Researcher: The target is the capsular polysaccharide assembling protein CapF C-terminal domain-containing protein, from Bacteria candidate phyla.

Target sequence: MDGLTFGVVEKPVYVRRDDRGVFEELINTGRWESVIAGRMAEGAVMGHHYHHHTIVFFFLLEGRSRIITVDVDTKARHEYEIRAGQGFVFRPSEARAIIHREDVRFLMLKSHRFDPQAPDLIDYQVS

Starting minibinder: MTKKELKRVKKGSRYFIRIGKRRVKRNKSRKKIRKYKRIVKQLKKALKENDADKLIENQRAFLY

The two are predicted to dock like this:
Amino acid sequence: MDGLTFGVVEKPVYVRRDDRGVFEELINTGRWESVIAGRMAEGAVMGHHYHHHTIVFFFLLEGRSRIITVDVDTKARHEYEIRAGQGFVFRPSEARAIIHREDVRFLMLKSHRFDPQAPDLIDYQVS
Amino acid sequence: MTKKELKRVKKGSRYFIRIGKRRVKRNKSRKKIRKYKRIVKQLKKALKENDADKLIENQRAFLY
Repeated sequence: MDGLTFGVVEKPVYVRRDDRGVFEELINTGRWESVIAGRMAEGAVMGHHYHHHTIVFFFLLEGRSRIITVDVDTKARHEYEIRAGQGFVFRPSEARAIIHREDVRFLMLKSHRFDPQAPDLIDYQVS
Repeated sequence: MTKKELKRVKKGSRYFIRIGKRRVKRNKSRKKIRKYKRIVKQLKKALKENDADKLIENQRAFLY
């Protein structure tokens, strides 16, 4: 992906505020085939898998989440705390757990659409 | 959907059944155990019925 940076997204790429409201450009790199919006309750967990080729951008609109990654190739493990206005770009090889510390609203973008004939999802318990 | 495409979807569904059963075995949360037991049951039913829409619907439960 040209110009795409993996890891924590500390803030939107661009923010404009005027008398009509707020405009936020969350990401302007990468190629995305799936855009998902969602809400989940405090304590809900997403993930426990990784991918062969799918890149995932997760972005919090409201709330807070803990992110745990394990790179399945290197076994490197990291933990992050993110809040509204922040996100994370996962490498395909990064198995993840996303643990919601509050009620959340979020976006999730995927580089490859879901293919039920050849699912790009490998189960991996992140501990 | 062609017969070939259905065959591939069924293969993918059997893969997700294995994941679901593994999650049932590993989880300590009663809520998550009930969730994955239900999903596995629905996938097995849809396999017997050749119900591609239900197969795909229940595969999607693993994507988040």

Modeller: The structures and changes in binding described here are all predictions, not measurements.

Researcher: Is binding lost with the binder edits G20A/Y64F?

Modeller: No, it's predicted to improve, and this candidate becomes the running best. The binder's terminal Y64 rests against target M40. Without the hydroxyl, F64 also reaches target M46 and forms a backbone hydrogen bond with G47, so a less polar side chain may suit these methionines. Position 20, in helix 1, makes no stable contact either way, but alanine could steady the helix, so neither edit gets sole credit.

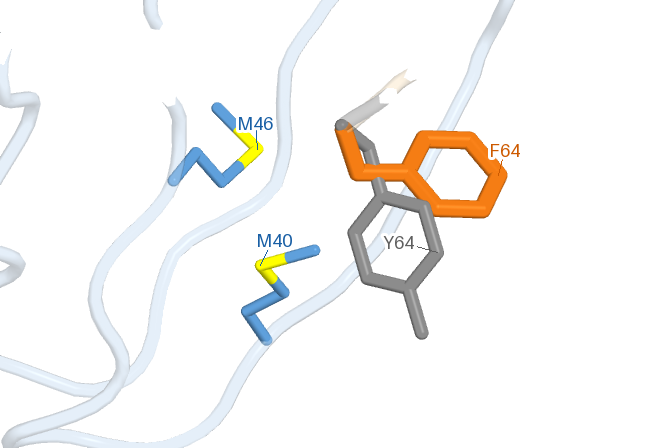
Binder edit Y64F beside target M40 and M46, with the old side chain gray, the new one orange and target residues blue. Each close-up shows one of several predicted models, with close polar atoms joined by dashes; a bond that most other predictions lack is treated as absent in the text.

Researcher: With L47I, does the binder become less sticky toward the target?

Modeller: No, it's predicted to be about equally sticky, so the running best stays. Neither leucine nor isoleucine at this helix 2 position engages the target. Elsewhere, binder F16 picks up a contact with target F114, without a clear benefit.

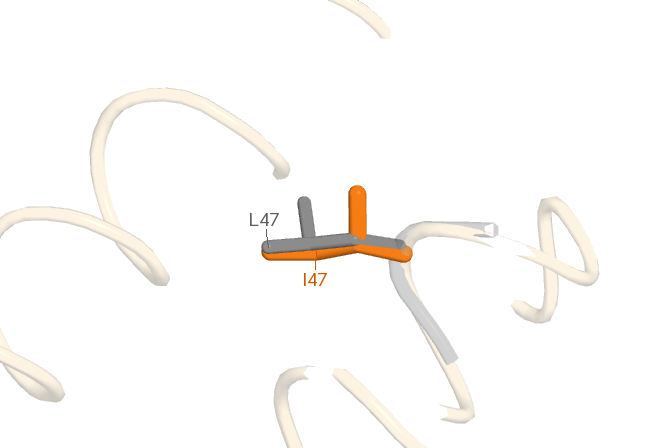
Binder edit L47I, with no target residue near enough to draw.

Researcher: If we swap in R23H/F64M, does the binder hold on any differently?

Modeller: Yes, its modelled hold weakens, and neither edit is kept. In helix 1, R23 forms a salt bridge with target D123 and a hydrogen bond to the H48 backbone. The shorter, mostly neutral histidine manages only a hydrogen bond to D123. Binder M64 retains target M40 and G47 but gives up M46, and binder R26 lets go of target Q125. Either edit could be responsible.

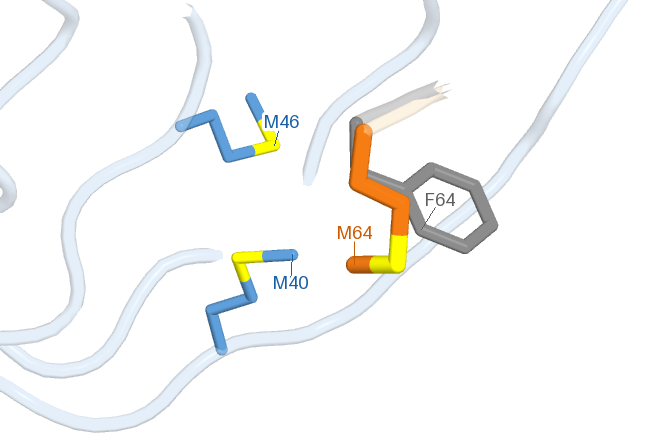
Binder edit F64M beside target M40 and M46.

Researcher: Is I19K/Q59W harmful or helpful to the complex?

Modeller: Very harmful in the prediction, so the running best stands. Binder I19, in helix 1, lies against target D123, and Q59, in helix 3, against target F114 and P116. The candidate cannot be placed reliably on the target, leaving its contacts unknown. Lysine adds charge and tryptophan adds bulk, and either might disturb the fit.

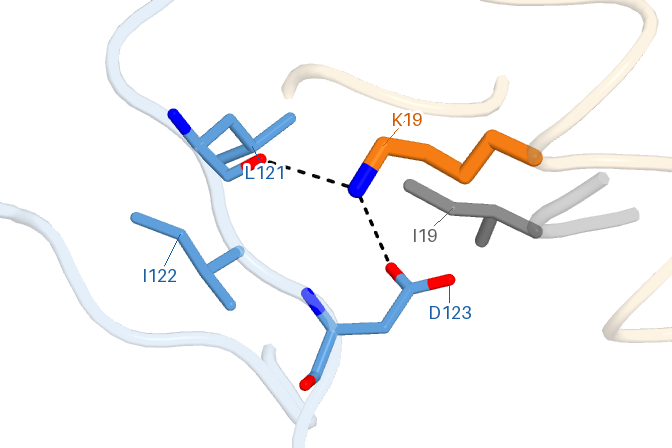
Binder edit I19K with target L121, I122 and D123.

Researcher: Say what R23F/R60Y does to the interaction.

Modeller: It's predicted to loosen it greatly, and both edits are dropped. Phenylalanine cannot reproduce R23's polar bonds to target H48 and D123, while tyrosine replaces a helix 3 arginine that leans on target F114. No trustworthy bound arrangement emerges, so the damage can't be traced to either ring.

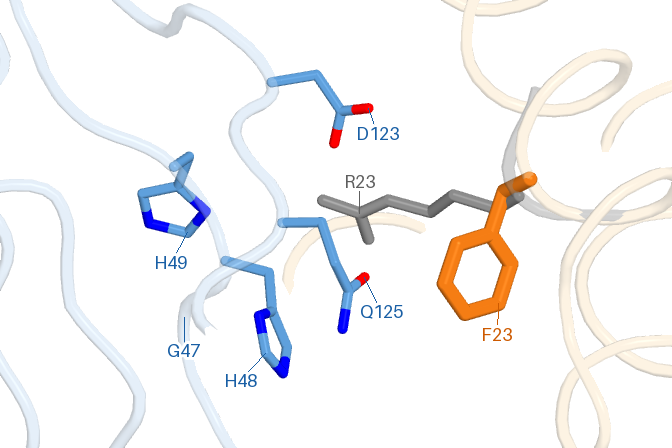
Binder edit R23F, overlaid on the earlier design's pose, with target G47, H48, H49, D123 and Q125.

Researcher: Is binding lost with E5P/F64M?

Modeller: Yes, predicted binding declines, and the running best is unchanged. E5 in helix 1 rests on target Q117, which proline only grazes, and proline can also distort a helix. Binder M64 again loses target M46. That repetition casts suspicion on methionine, though it comes with another edit both times.

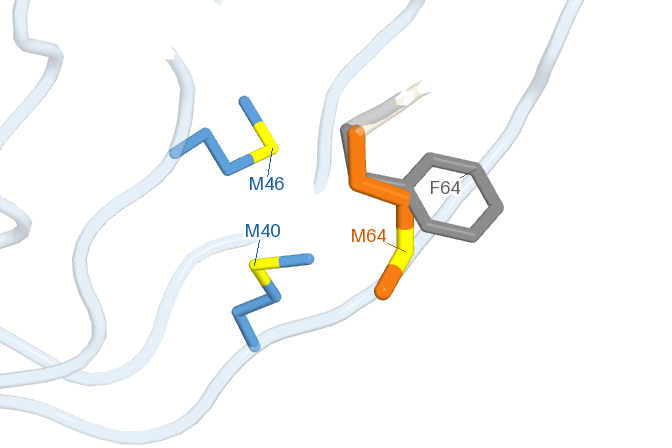
Binder edit F64M next to target M40 and M46.

Researcher: Does G12S make the binder less sticky?

Modeller: No, it's predicted to be stickier, and S12 joins the running best. Glycine at this helix 1 position hardly reaches target P116 and P119. Serine makes a hydrogen bond to the P116 backbone and settles against P119. This edit stands alone, so the gain is its own, probably because a small polar side chain fills the gap and finds a backbone partner.

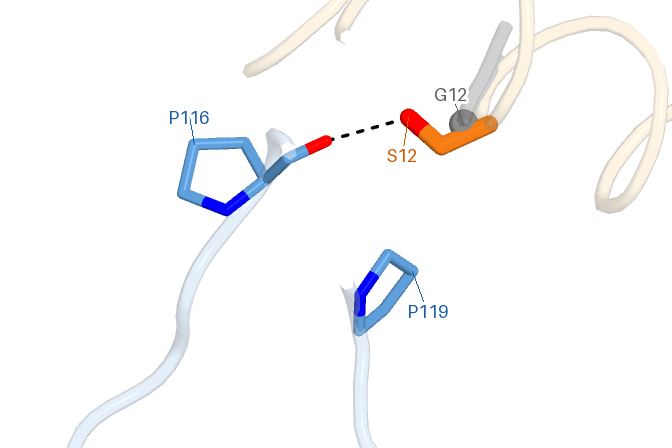
Binder edit G12S with target P116 and P119.

Researcher: If we swap in I19L, does the hold change?

Modeller: Yes, the computed hold is weaker, so I19 stays. Both side chains lie against target D123, and the contacts don't explain the difference. The two are the same size but branch differently, so shape may matter here.

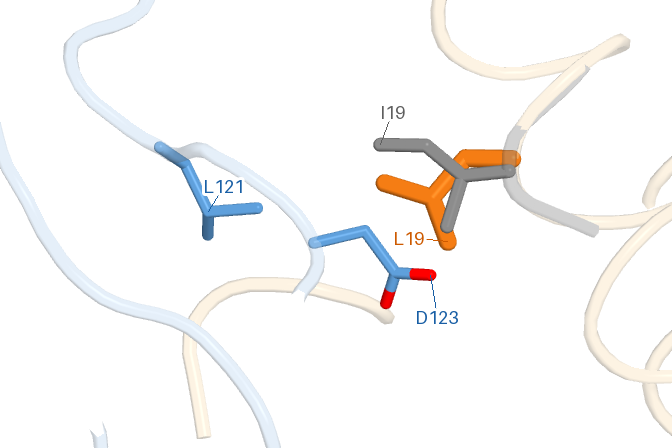
Binder edit I19L with target L121 and D123.

Researcher: Is V9I/R23I harmful or helpful?

Modeller: Neither; it's roughly neutral in the prediction, and isn't adopted. In helix 1, I9 touches target P116 and Q117 just as valine does. Binder I23 loses the bond to target H48 and the salt bridge, and only brushes D123. R23's bonds may be less important than they look, unless V9I compensates for their loss.

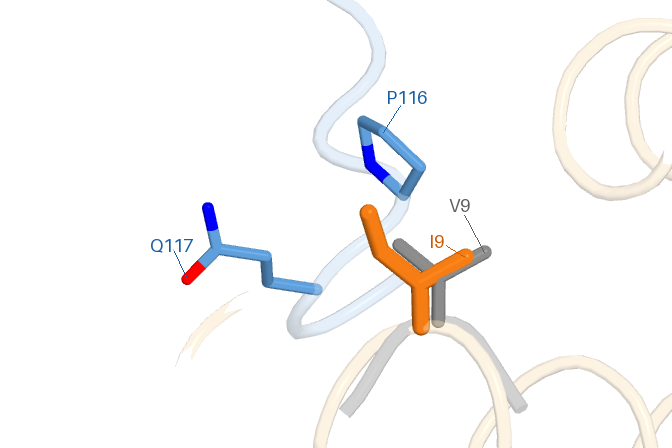
Binder edit V9I with target P116 and Q117.

Researcher: Say what S12L/R26P does to the interaction.

Modeller: It loosens the modelled interaction severely, and the running best stays. Leucine lacks the hydroxyl of S12, which bonds to target P116, and may be too large beside P119. Proline removes R26's salt bridge to target D123 and hydrogen bond to Q125, and could kink helix 1. These are only possible causes, since the candidate has no dependable placement on the target.

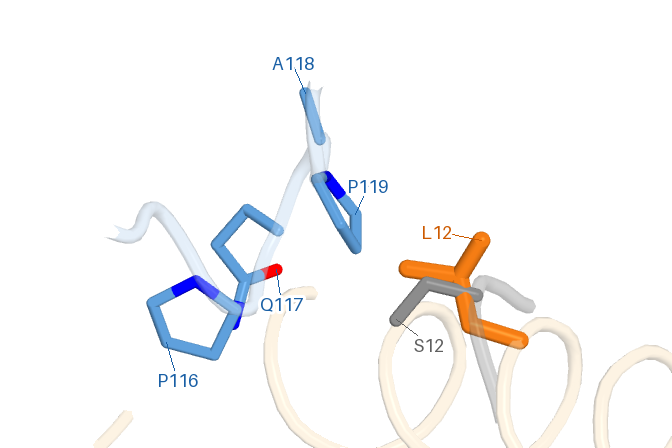
Binder edit S12L with target P116, Q117, A118 and P119.

Researcher: Is binding lost with R8A?

Modeller: No, predicted binding is preserved, though the running best keeps R8. Alanine at this helix 1 position still touches target Q117 but loses arginine's hydrogen bond to it, and binder F64 slips off target I36. The hydrogen bond seems to contribute little, perhaps because water can satisfy both partners equally well.

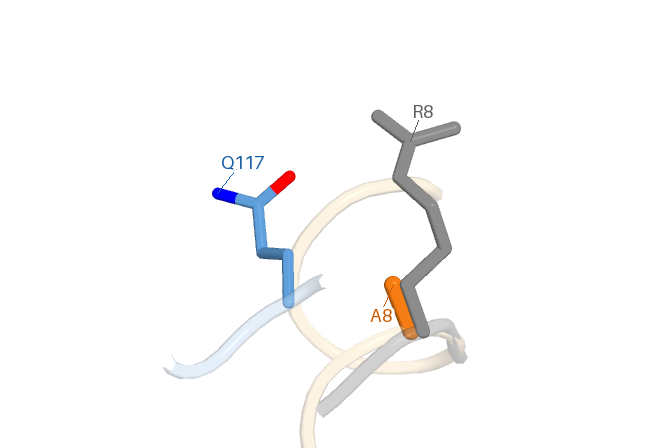
Binder edit R8A with target Q117.

Researcher: With K32N/F64L, does the binder become less sticky?

Modeller: No, it's expected to be stickier, and this candidate becomes the running best. Binder F64 touches target I36 and M46. L64 keeps those and the backbone bond to target G47, and adds M40, F106 and M108. A branched aliphatic side chain may enter this hydrophobic pocket more easily than a flat ring. Binder R23 also gains a hydrogen bond to the G47 backbone. In helix 2, K32 only skims target V45 and N32 has no lasting contact, so leucine is the likelier cause, though it isn't isolated.

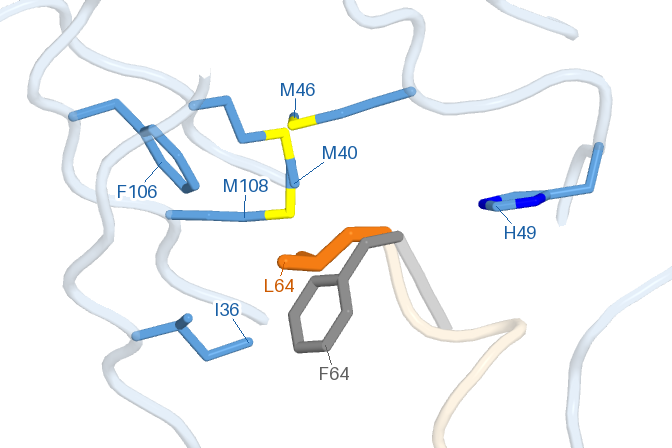
Binder edit F64L among target I36, M40, M46, H49, F106 and M108.

Researcher: If we swap in E5K/L64F, does the binder hold on differently?

Modeller: Yes, it's predicted to lose some hold, so E5 and L64 stay. Binder K5 rests on target Q117 as glutamate does. F64 keeps target M40 and M46 but loses I36, F106, M108 and the G47 bond, and binder R23 loses its G47 bond too. This supports leucine as the better fit, although the charge reversal at position 5 could contribute.

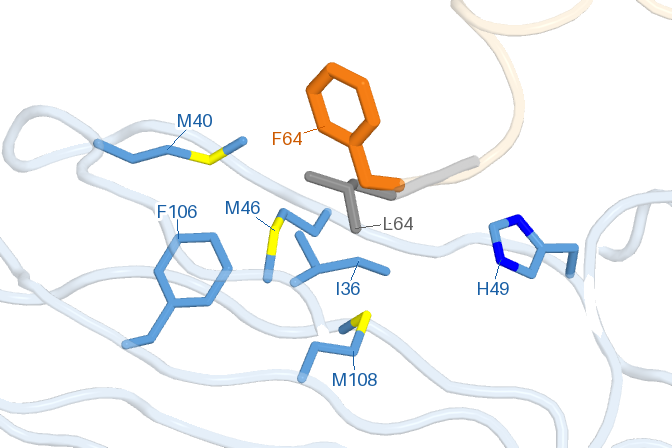
Binder edit L64F among target I36, M40, M46, H49, F106 and M108.

Researcher: Is L43F/Q59M harmful or helpful to the complex?

Modeller: Neither; computed binding is about the same, and the running best stands. Position 43 in helix 2 has no regular target contact with either residue. Binder M59 covers target F114 and P116 as glutamine does, suggesting that a flexible chain of similar length serves regardless of polarity. Binder V9, R23 and L64 lose contact with target Q117, G47 and F106 respectively, at no evident net cost.

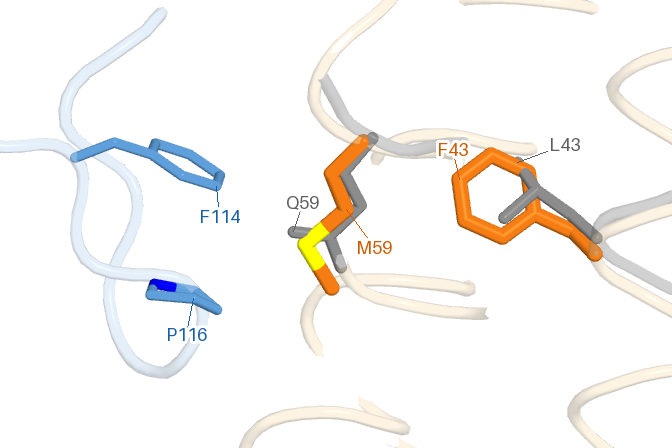
Binder edits L43F/Q59M, with target F114 and P116.

Researcher: Say what F62V does to the interaction.

Modeller: It's predicted to loosen it greatly, so F62 is retained. This helix 3 ring only brushes target H49 and L121, and valine makes no stable contact. Its neighbours change more: binder L63 loses its backbone hydrogen bond to target K110 while gaining contact with L121, and binder L64 loses target I36 and M40. The ring may brace the binder's end so that those neighbours sit properly.

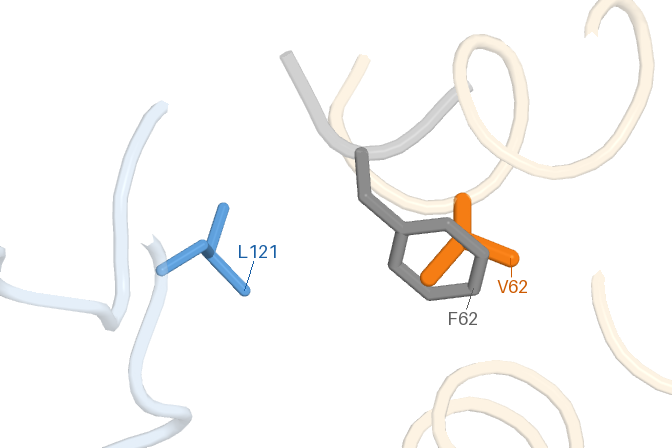
Binder edit F62V with target L121.

Researcher: Is binding lost with E5D?

Modeller: No, it's preserved in the prediction, and the running best keeps E5. The shorter aspartate has the same charge, still touches target Q117 and adds a hydrogen bond to it, while binder R23 loses its bond to target G47. As at binder position 8, a hydrogen bond to Q117 appears to make little difference.

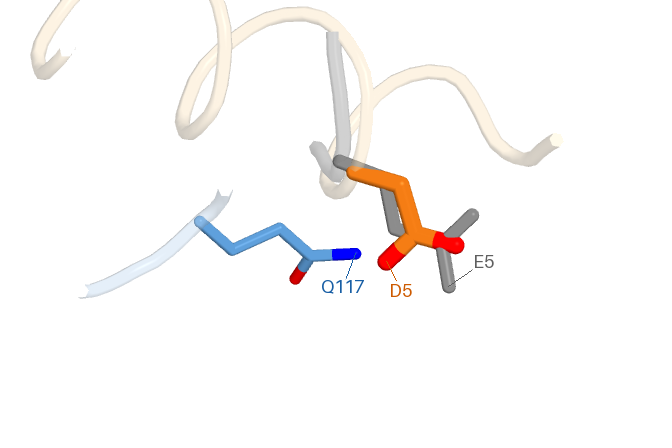
Binder edit E5D with target Q117.

Researcher: With F16Q/Q59M, does the binder become less sticky?

Modeller: Yes, it's predicted to be far less sticky, and neither edit is kept. F16 in helix 1 lies against target F114 and P119, whereas glutamine merely grazes L121. Binder Y15 loses its hydrogen bond to the L121 backbone, and binder L64 loses target F106. Binder M59 adds P119 to its contacts and S12 gains a bond to the target's Q117 backbone, but these don't compensate. Since Q59M is tolerated alongside L43F, losing the aromatic ring is the likelier cause.

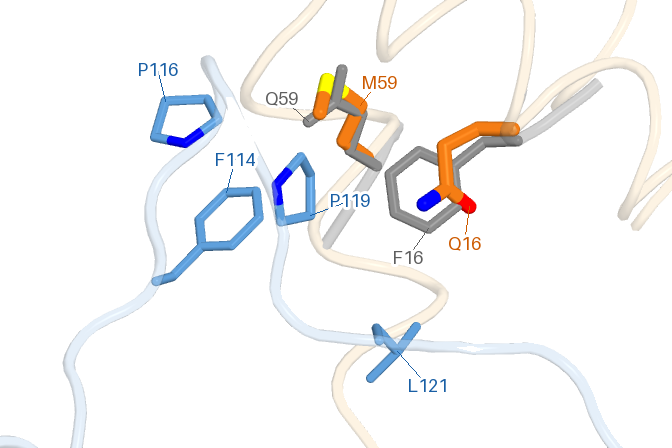
Binder edits F16Q/Q59M, with target F114, P116, P119 and L121.

Researcher: Which design is best overall?

Modeller: The one carrying G12S/G20A/K32N/Y64L, which is predicted to bind far better than the start and has a confidently modelled interface.

Final sequence: MTKKELKRVKKSSRYFIRIAKRRVKRNKSRKNIRKYKRIVKQLKKALKENDADKLIENQRAFLL

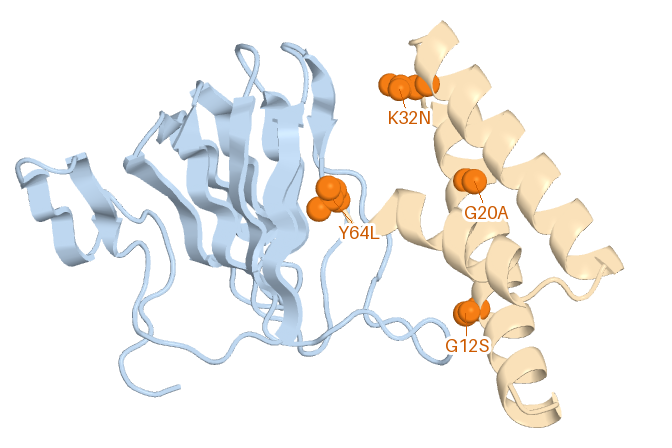
The whole final complex, with the target pale blue, the binder pale orange and side chains that differ from the start as orange spheres.

Researcher: What does this target want from a binder?

Modeller: The predictions favor a hydrophobic anchor at binder position 64, in the pocket formed by target I36, M40, M46, F106 and M108. Leucine appears to suit it best among the residues tried. Backbone bonds from binder L63 to target K110 and from L64 to target G47 accompany that fit, and phenylalanine at binder position 62 is strongly preferred to valine despite little direct contact.

They also favor a close fit along the target loop from F114 to Q125. On the binder, that means a small polar serine at 12, isoleucine over leucine at 19, probably an aromatic ring at 16, and glutamine or methionine at 59. Binder Y15 bonds to target L121, and binder R22 and R23 pair with target D123, though R23 may be replaceable and Y15 and R22 are untested. Hydrogen bonds to target Q117 from binder positions 5 and 8 offer little, as do the swaps at 43 and 47.

The predictions argue against giving up the binder's rings at 16 or 62. More tentatively, because these edits come in pairs, they disfavor proline in helix 1, bulky residues at 12 or 59, lysine at 19, aromatic residues at 23 or 60, and methionine at 64.